# Antibody Fv variants against a bacterial HNH domain-containing protein

The target is an HNH domain-containing protein from bacteria: MTNNNNSILGYHSKYHSKPTNCQLCMRKISLTFHHLIPKKMHRRTFFRKTHTRDALNQGIWICRKCHSGLHKLFDEMTLAKQFNTLEKLKQNTAVQKHVTWVAKQKVTD

The starting Fv, numbered sequentially along each chain, is: VH: QVQLVQSGAEVKKPGASVKVSCKAFGYTFTDSFMHWVRQAPGQGLEWVGWIYLKDGDTKYAQKFQGRVTMTRDTSISTAYMELSRLRSDDTAVYYCARPVYSDKTGVSIVWGQGTMVTVSS VL: DIQMTQSPSSVSASVGDRVTIACRASQDINIVLNWYQQRPGKAPQLLIYAADSLASGVPSRFSGSGSGTDFTLTINSLQPEDFATYYCQQNLSEPYTFGGGTKLEIK

The predicted pose of the binder on its target:
Amino acid sequence: MTNNNNSILGYHSKYHSKPTNCQLCMRKISLTFHHLIPKKMHRRTFFRKTHTRDALNQGIWICRKCHSGLHKLFDEMTLAKQFNTLEKLKQNTAVQKHVTWVAKQKVTD
Amino acid sequence: QVQLVQSGAEVKKPGASVKVSCKAFGYTFTDSFMHWVRQAPGQGLEWVGWIYLKDGDTKYAQKFQGRVTMTRDTSISTAYMELSRLRSDDTAVYYCARPVYSDKTGVSIVWGQGTMVTVSS
Amino acid sequence: DIQMTQSPSSVSASVGDRVTIACRASQDINIVLNWYQQRPGKAPQLLIYAADSLASGVPSRFSGSGSGTDFTLTINSLQPEDFATYYCQQNLSEPYTFGGGTKLEIK
């Protein structure tokens, strides 16, 4: 049917430039790539049937503390189904608690 | 100041539809989700669904699937919830709500004042 | 769906008392839990988010605790304006279900 949206509200393709700041806490620090639909979910029939390969590869660039926090709060199925855009993550109040704490941490390179 | 103002009370007969509006003031409309929550008289809160205001994507609680439609008009900063095939147990106050945060003021949720929808024969 | 169970359904207390309200989730929700205060005739207001964090403008006499399935809202030194109904809500998985509410009456 329609896949004119190349992603499930994807913010970055795998070819997009890495940003300067963490997309959650906004600190200028080393970043990691978070697949909005985590890689382990890509082999699941539901995700393969409902998403293009490009959509499955969409993600955001966030610091390690933000990235680790997401996986402490949510299992990978929950991330893939409930929090598969940057905006859904930003609107969740538990994510906001963690991100606010990370934003106050010192930057060490 | 973020503010949500809802349309006025409605009285409907069973089988009819109702469309409640929620107009936003004082913030960027499209960068947020709008949630709808209802409350029957003397009862608790029940989540109906959300709409993502930027692109119109929606999610509804299963019990409303097929009867509820959430839309928005970004040109007038207004979200809508339409509930069809009304029953007497749809009598409730319907609220719109959205999260708001600021690094200076912290986390809050802004609620509309509520819209009473009464379904009676 | 995740069921949220609150207790007690109502409580009467005096100004200055400490009041504790419980909320239990039918499955593990980590800390992804909000508390709301609803005064009579008004829309709800966010009180506590992420189980233990005070929302903007909320007095420090309110506190929240818990994780997993068992959560508690505590009001230290109850004030007359705290007369309201309190709801928990899980924010982990749609539908974002609420507890049944706890009505707090001040004497």

Every structure and every effect on binding here comes from a computational prediction, and none is measured.

1. The starting Fv is the first template, with heavy D55 grazing target L9 and light framework residue Y49 resting against target T93 and K97. What does heavy D55->S / light Y49->E do? Computed binding goes down sharply, and the Fv has no reliable placement. Losing the tyrosine ring is a plausible cause, though the two substitutions are not separated.

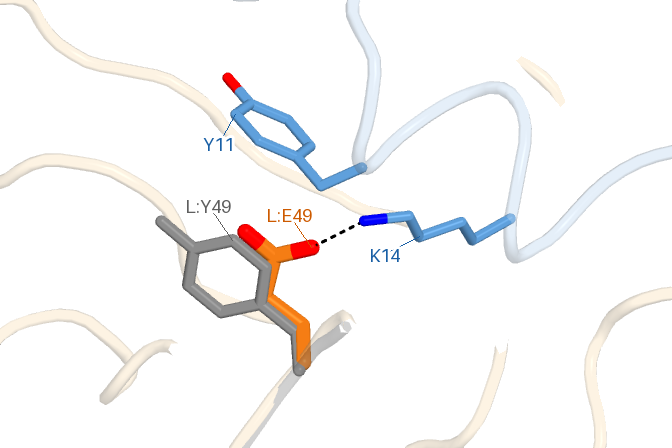
Light Y49->E with target Y11 and K14, the template overlaid on the new pose, with the old side chain gray, the new one orange and target residues blue. Each close-up shows one of several predicted models, with close polar atoms joined by dashes; the text goes by what most predictions agree on, which may be fewer bonds.

2. Light V32 in CDR-L1 sits against target A94, while light N91 in CDR-L3 hydrogen-bonds to target T93 and, through its backbone, to target N92. How does light V32->A / light N91->D fare? It underperforms badly in silico, and its pose is uncertain. Alanine may leave a gap, or aspartate may bring charge into a sheltered spot.

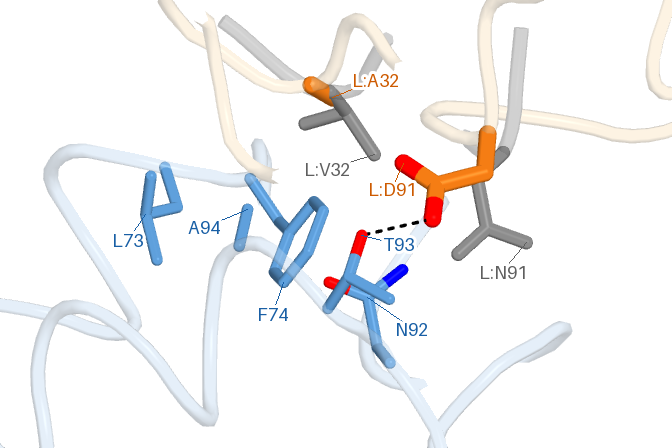
Light V32->A / light N91->D with target L73, F74, N92, T93 and A94.

3. What happens with light Y49->R alone, at the ring that lies on target T93 and K97? The substitution is predicted to destabilize the complex greatly, leaving no dependable contacts to inspect. Arginine might repel target K97, but the glutamate candidate also does poorly, so loss of aromatic packing is the simpler inference.

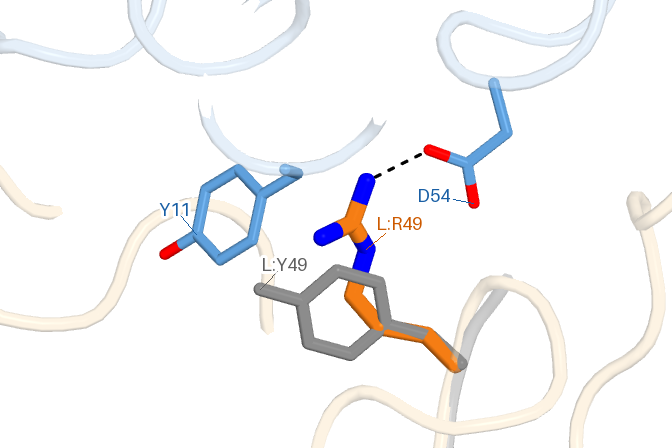
Light Y49->R with target Y11 and D54, the template overlaid on the new pose.

4. Heavy Y101 in CDR-H3 leans on target Q96, and light S53 in CDR-L2 just reaches target K97. Which way does heavy Y101->F / light S53->K move computed binding? It goes far down, with no settled pose. The tyrosine hydroxyl may matter, or the new lysine may be too long or too positive beside target K97.

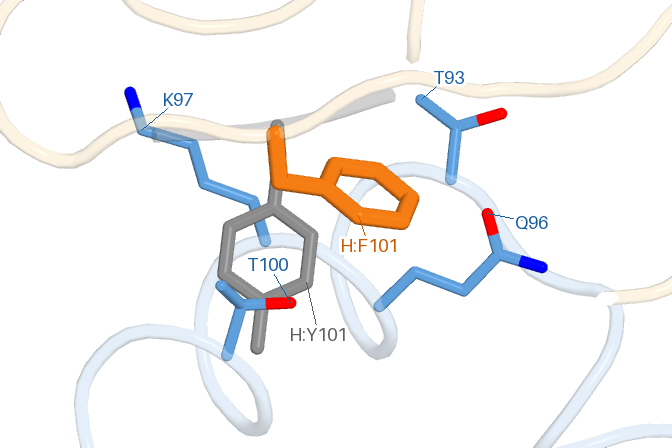
Heavy Y101->F with target T93, Q96, K97 and T100, the template overlaid on the new pose.

5. Heavy F33 in CDR-H1 nestles against target E87, K88 and Q91, and light V32 meets target A94. What follows from heavy F33->E / light V32->Q? The candidate underperforms the template by a wide margin in silico and cannot be placed with confidence. Both substitutions trade nonpolar packing for polar groups, and the glutamate may also repel target E87.

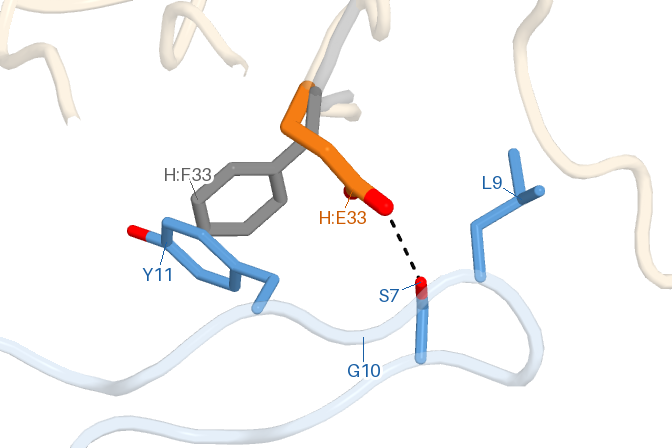
Heavy F33->E with target S7, L9, G10 and Y11, the template overlaid on the new pose.

6. How does heavy Y101->N / light V32->E compare, given that the old residues contact target Q96 and A94, respectively? Computed binding drops steeply, and the arrangement of the complex is unclear. Asparagine lacks the ring's reach, and glutamate seems a poor partner for an alanine methyl group. Either could be responsible.

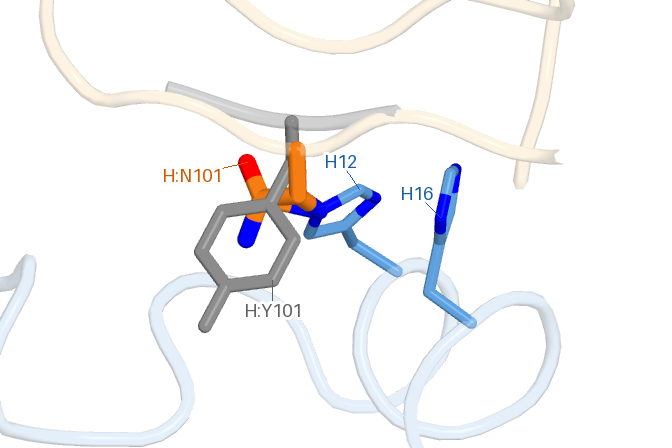
Heavy Y101->N with target H12 and H16, the template overlaid on the new pose.

7. Light L92 in CDR-L3 lies against target F74 and T78. What is the effect of light L92->N? A large destabilization is predicted, and no trustworthy pose emerges. Asparagine is roughly leucine's size but polar, which suggests that this patch needs a hydrophobic partner.

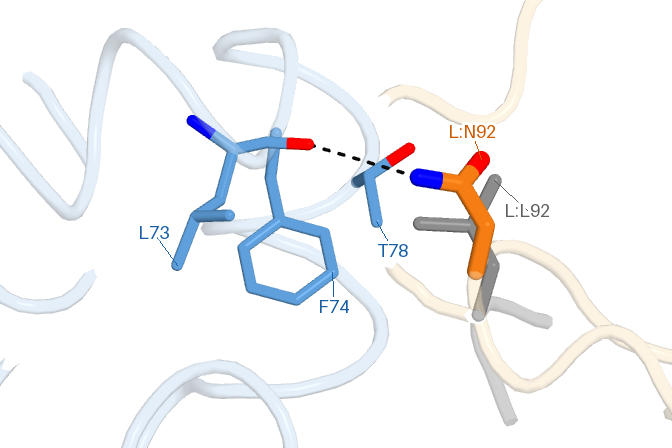
Light L92->N with target L73, F74 and T78.

8. Light S53 skims target K97, and light N91 hydrogen-bonds to target N92 and T93. Where does light S53->F / light N91->D stand? In silico it underperforms heavily, with its position on the target unresolved. It shares the aspartate with candidate 2, casting suspicion on that charge, although the bulky phenylalanine could also interfere.

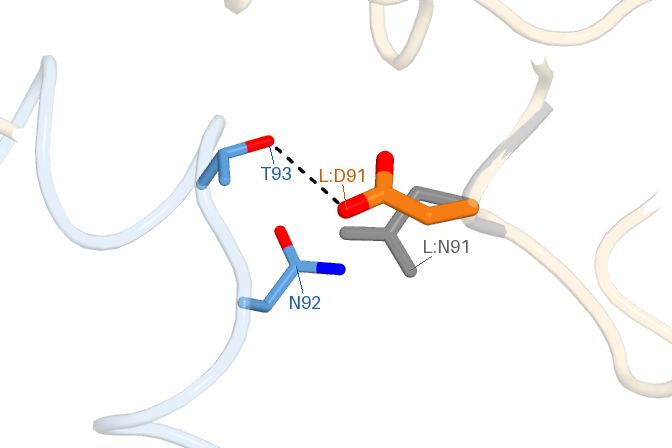
Light N91->D with target N92 and T93.

9. Light S53 has only its glancing contact with target K97, while the backbone of light E94 in CDR-L3 hydrogen-bonds to target Q82. What comes of light S53->R / light E94->Y? Computed binding falls a long way, and the pose is doubtful. Tyrosine could make the same backbone bond, so that contact does not explain the result. A long, positive side chain near target K97 is one possible cause.

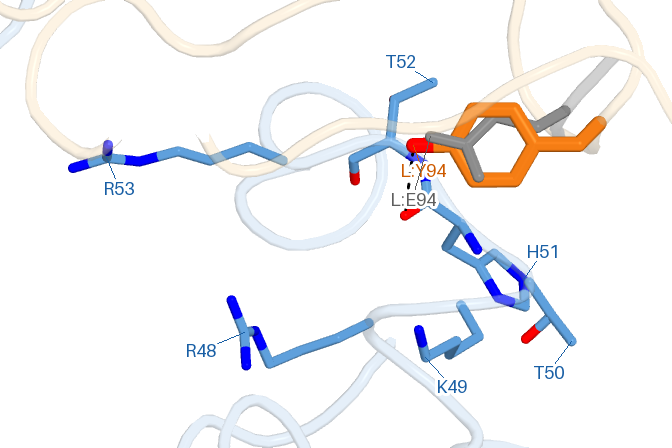
Light E94->Y with target R48 through R53, the template overlaid on the new pose.

10. Heavy W50 in CDR-H2 rests on target K88, and light S93 in CDR-L3 brushes target Q82. How does heavy W50->P / light S93->D fare? It far outperforms the template in silico, and both substitutions are carried forward. Light D93 now hydrogen-bonds to target Q82, while heavy P50 has no persistent target contact. A carboxylate suits the glutamine amide, but removing the bulky tryptophan may also let the Fv sit better, so neither takes sole credit.

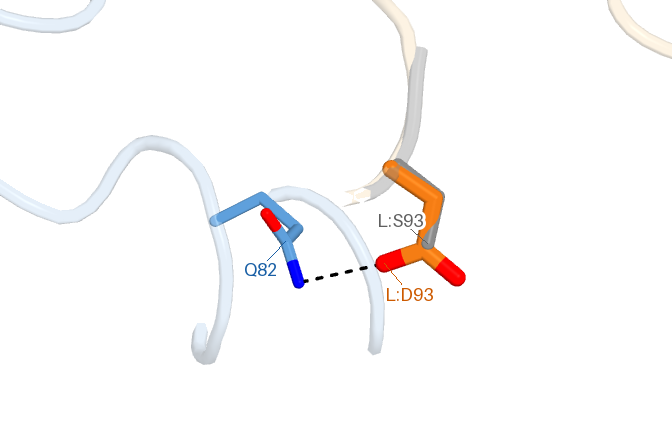
Light S93->D with target Q82.

11. In the new template, light L92 presses against target F74. What does light L92->S do? Computed binding goes down sharply. The serine only grazes target F74, T78, Q82 and F83, heavy F33 loses target E87, and heavy H35 loses a hydrogen bond to target Q91. Heavy D57 gains a salt bridge to target K88, and heavy P99 and light I31 settle against target Q91 and K97, respectively. These gains apparently cannot replace the leucine's hydrophobic contact.

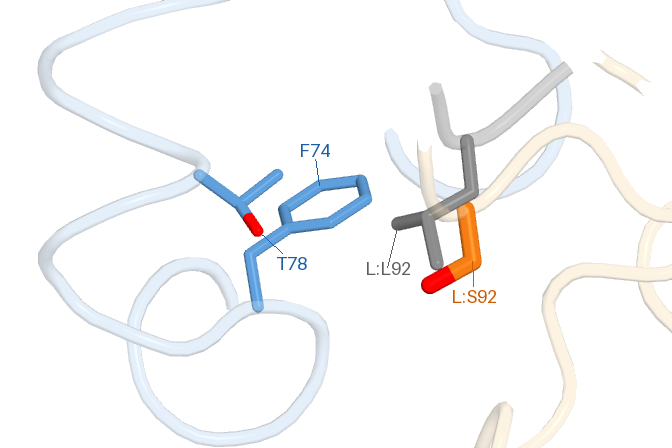
Light L92->S with target F74 and T78.

12. Light N30 in CDR-L1 hydrogen-bonds to the backbone of target K72 and touches target L73, while light N91 bonds to target N92 and T93. What is predicted for light N30->L / light N91->Y? The pair is predicted to destabilize the complex severely, and the Fv finds no convincing position. Leucine's side chain cannot hydrogen-bond, and tyrosine may be too large for its site.

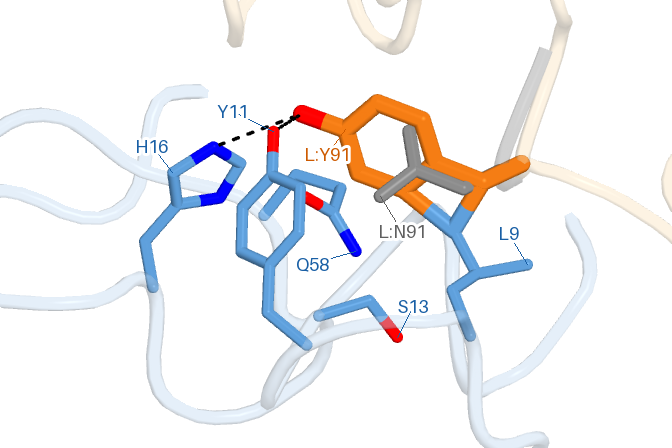
Light N91->Y with target L9, Y11, S13, H16 and Q58, the template overlaid on the new pose.

13. Heavy P99 in CDR-H3 makes only faint contact with target Q91. What is the effect of heavy P99->N? Computed binding goes up, and this candidate becomes the template. Heavy N99 hydrogen-bonds to the backbone of target Q91. Nearby, heavy Y101 gains a hydrogen bond to target T100, and heavy V107 comes to rest on target Q96. Asparagine supplies a donor that proline lacks, and probably also frees the loop to fit more closely.

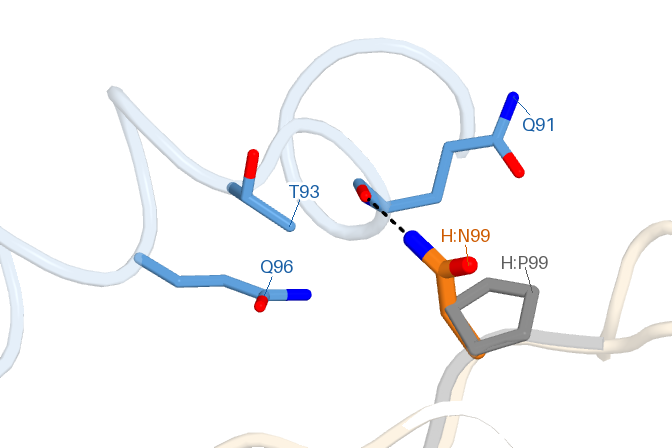
Heavy P99->N with target Q91, T93 and Q96.

14. Light D52 in CDR-L2 forms a salt bridge with target K97, and light N91 still bonds to target N92 and T93. How does light D52->S / light N91->D compare? It underperforms in silico. Light S52 hydrogen-bonds to target K97, while light D91 keeps the old bonds and adds one to the backbone of target T93. The lost salt bridge, the cost of taking a charge out of water, or both may outweigh that addition.

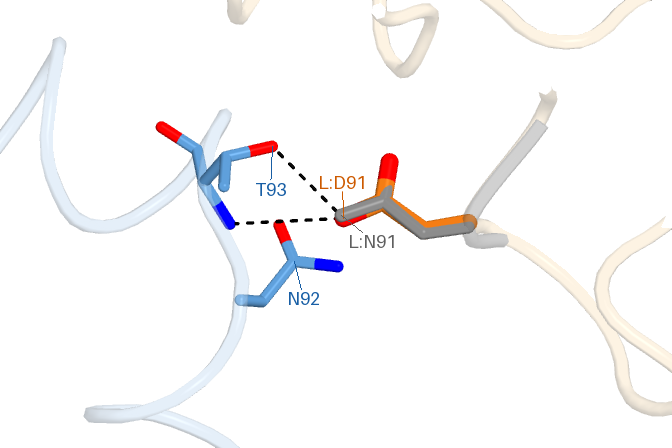
Light N91->D with target N92 and T93.

15. Heavy Y52 in CDR-H2 lies against target E87, and light N30 bonds to the backbone of target K72. What follows from heavy Y52->H / light N30->Q? There is a large fall in computed binding, with no reliable pose. Histidine offers a smaller ring, and glutamine's extra length may misplace the amide, so even conservative substitutions could spoil the fit.

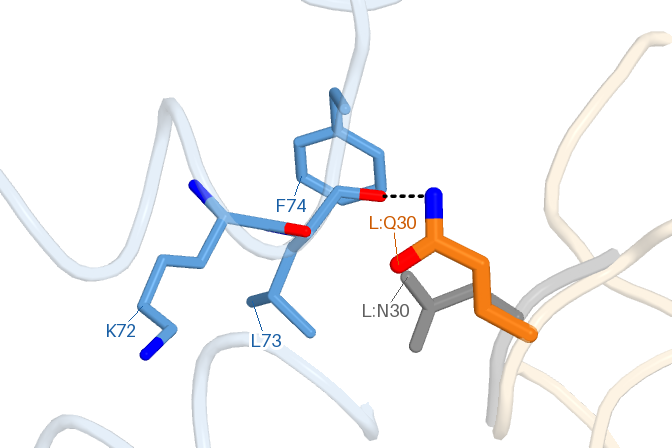
Light N30->Q with target K72, L73 and F74.

16. Heavy Y52 contacts target E87, and light A50 in CDR-L2 tucks against target A94 and K97. Where does heavy Y52->F / light A50->Y stand? It is predicted to destabilize the complex strongly, leaving the placement uncertain. Tyrosine probably crowds the space that alanine fits, though the hydroxyl lost from heavy Y52 may matter too.

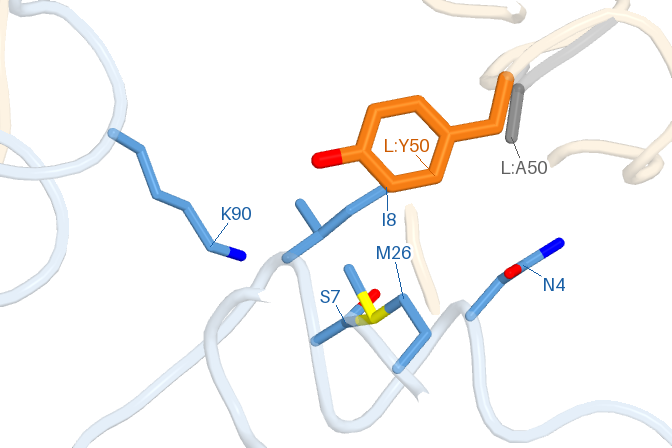
Light A50->Y with target N4, S7, I8, M26 and K90, the template overlaid on the new pose.

The best design overall is candidate 13, which carries heavy W50->P / heavy P99->N / light S93->D and far outperforms the starting Fv in silico. Its sequence is: VH: QVQLVQSGAEVKKPGASVKVSCKAFGYTFTDSFMHWVRQAPGQGLEWVGPIYLKDGDTKYAQKFQGRVTMTRDTSISTAYMELSRLRSDDTAVYYCARNVYSDKTGVSIVWGQGTMVTVSS VL: DIQMTQSPSSVSASVGDRVTIACRASQDINIVLNWYQQRPGKAPQLLIYAADSLASGVPSRFSGSGSGTDFTLTINSLQPEDFATYYCQQNLDEPYTFGGGTKLEIK

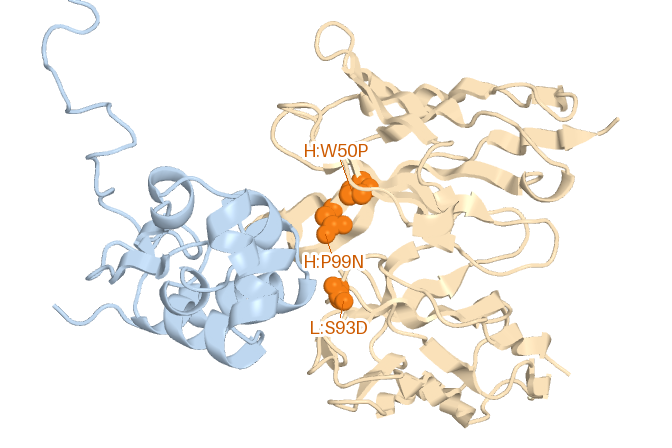
The final complex, with the target pale blue, the Fv pale orange and the side chains that differ from the start as orange spheres.

The predictions favor a binder that covers the largely helical target surface from K72 to T100. On the light chain, single substitutions give the clearest guidance: keep hydrophobic L92 against target F74 and T78, and aromatic Y49 against target T93 and K97. On the heavy chain, they favor asparagine over proline at 99, where it can bond to the backbone of target Q91.

Paired substitutions give less certain support to aromatic heavy F33, Y52 and Y101, compact nonpolar light V32 and A50, short neutral amides at light N30 and N91, and acidic light D52 opposite target K97. Light D93, bonded to target Q82, is favored together with heavy P50.

The predictions disfavor polar or charged replacements at the packing positions and, more tentatively, bulk at light 50, 53 and 91 or a charge at light 91. New polar contacts are best sought where the binder only grazes the target, with the packing at light 49 and 92 left intact.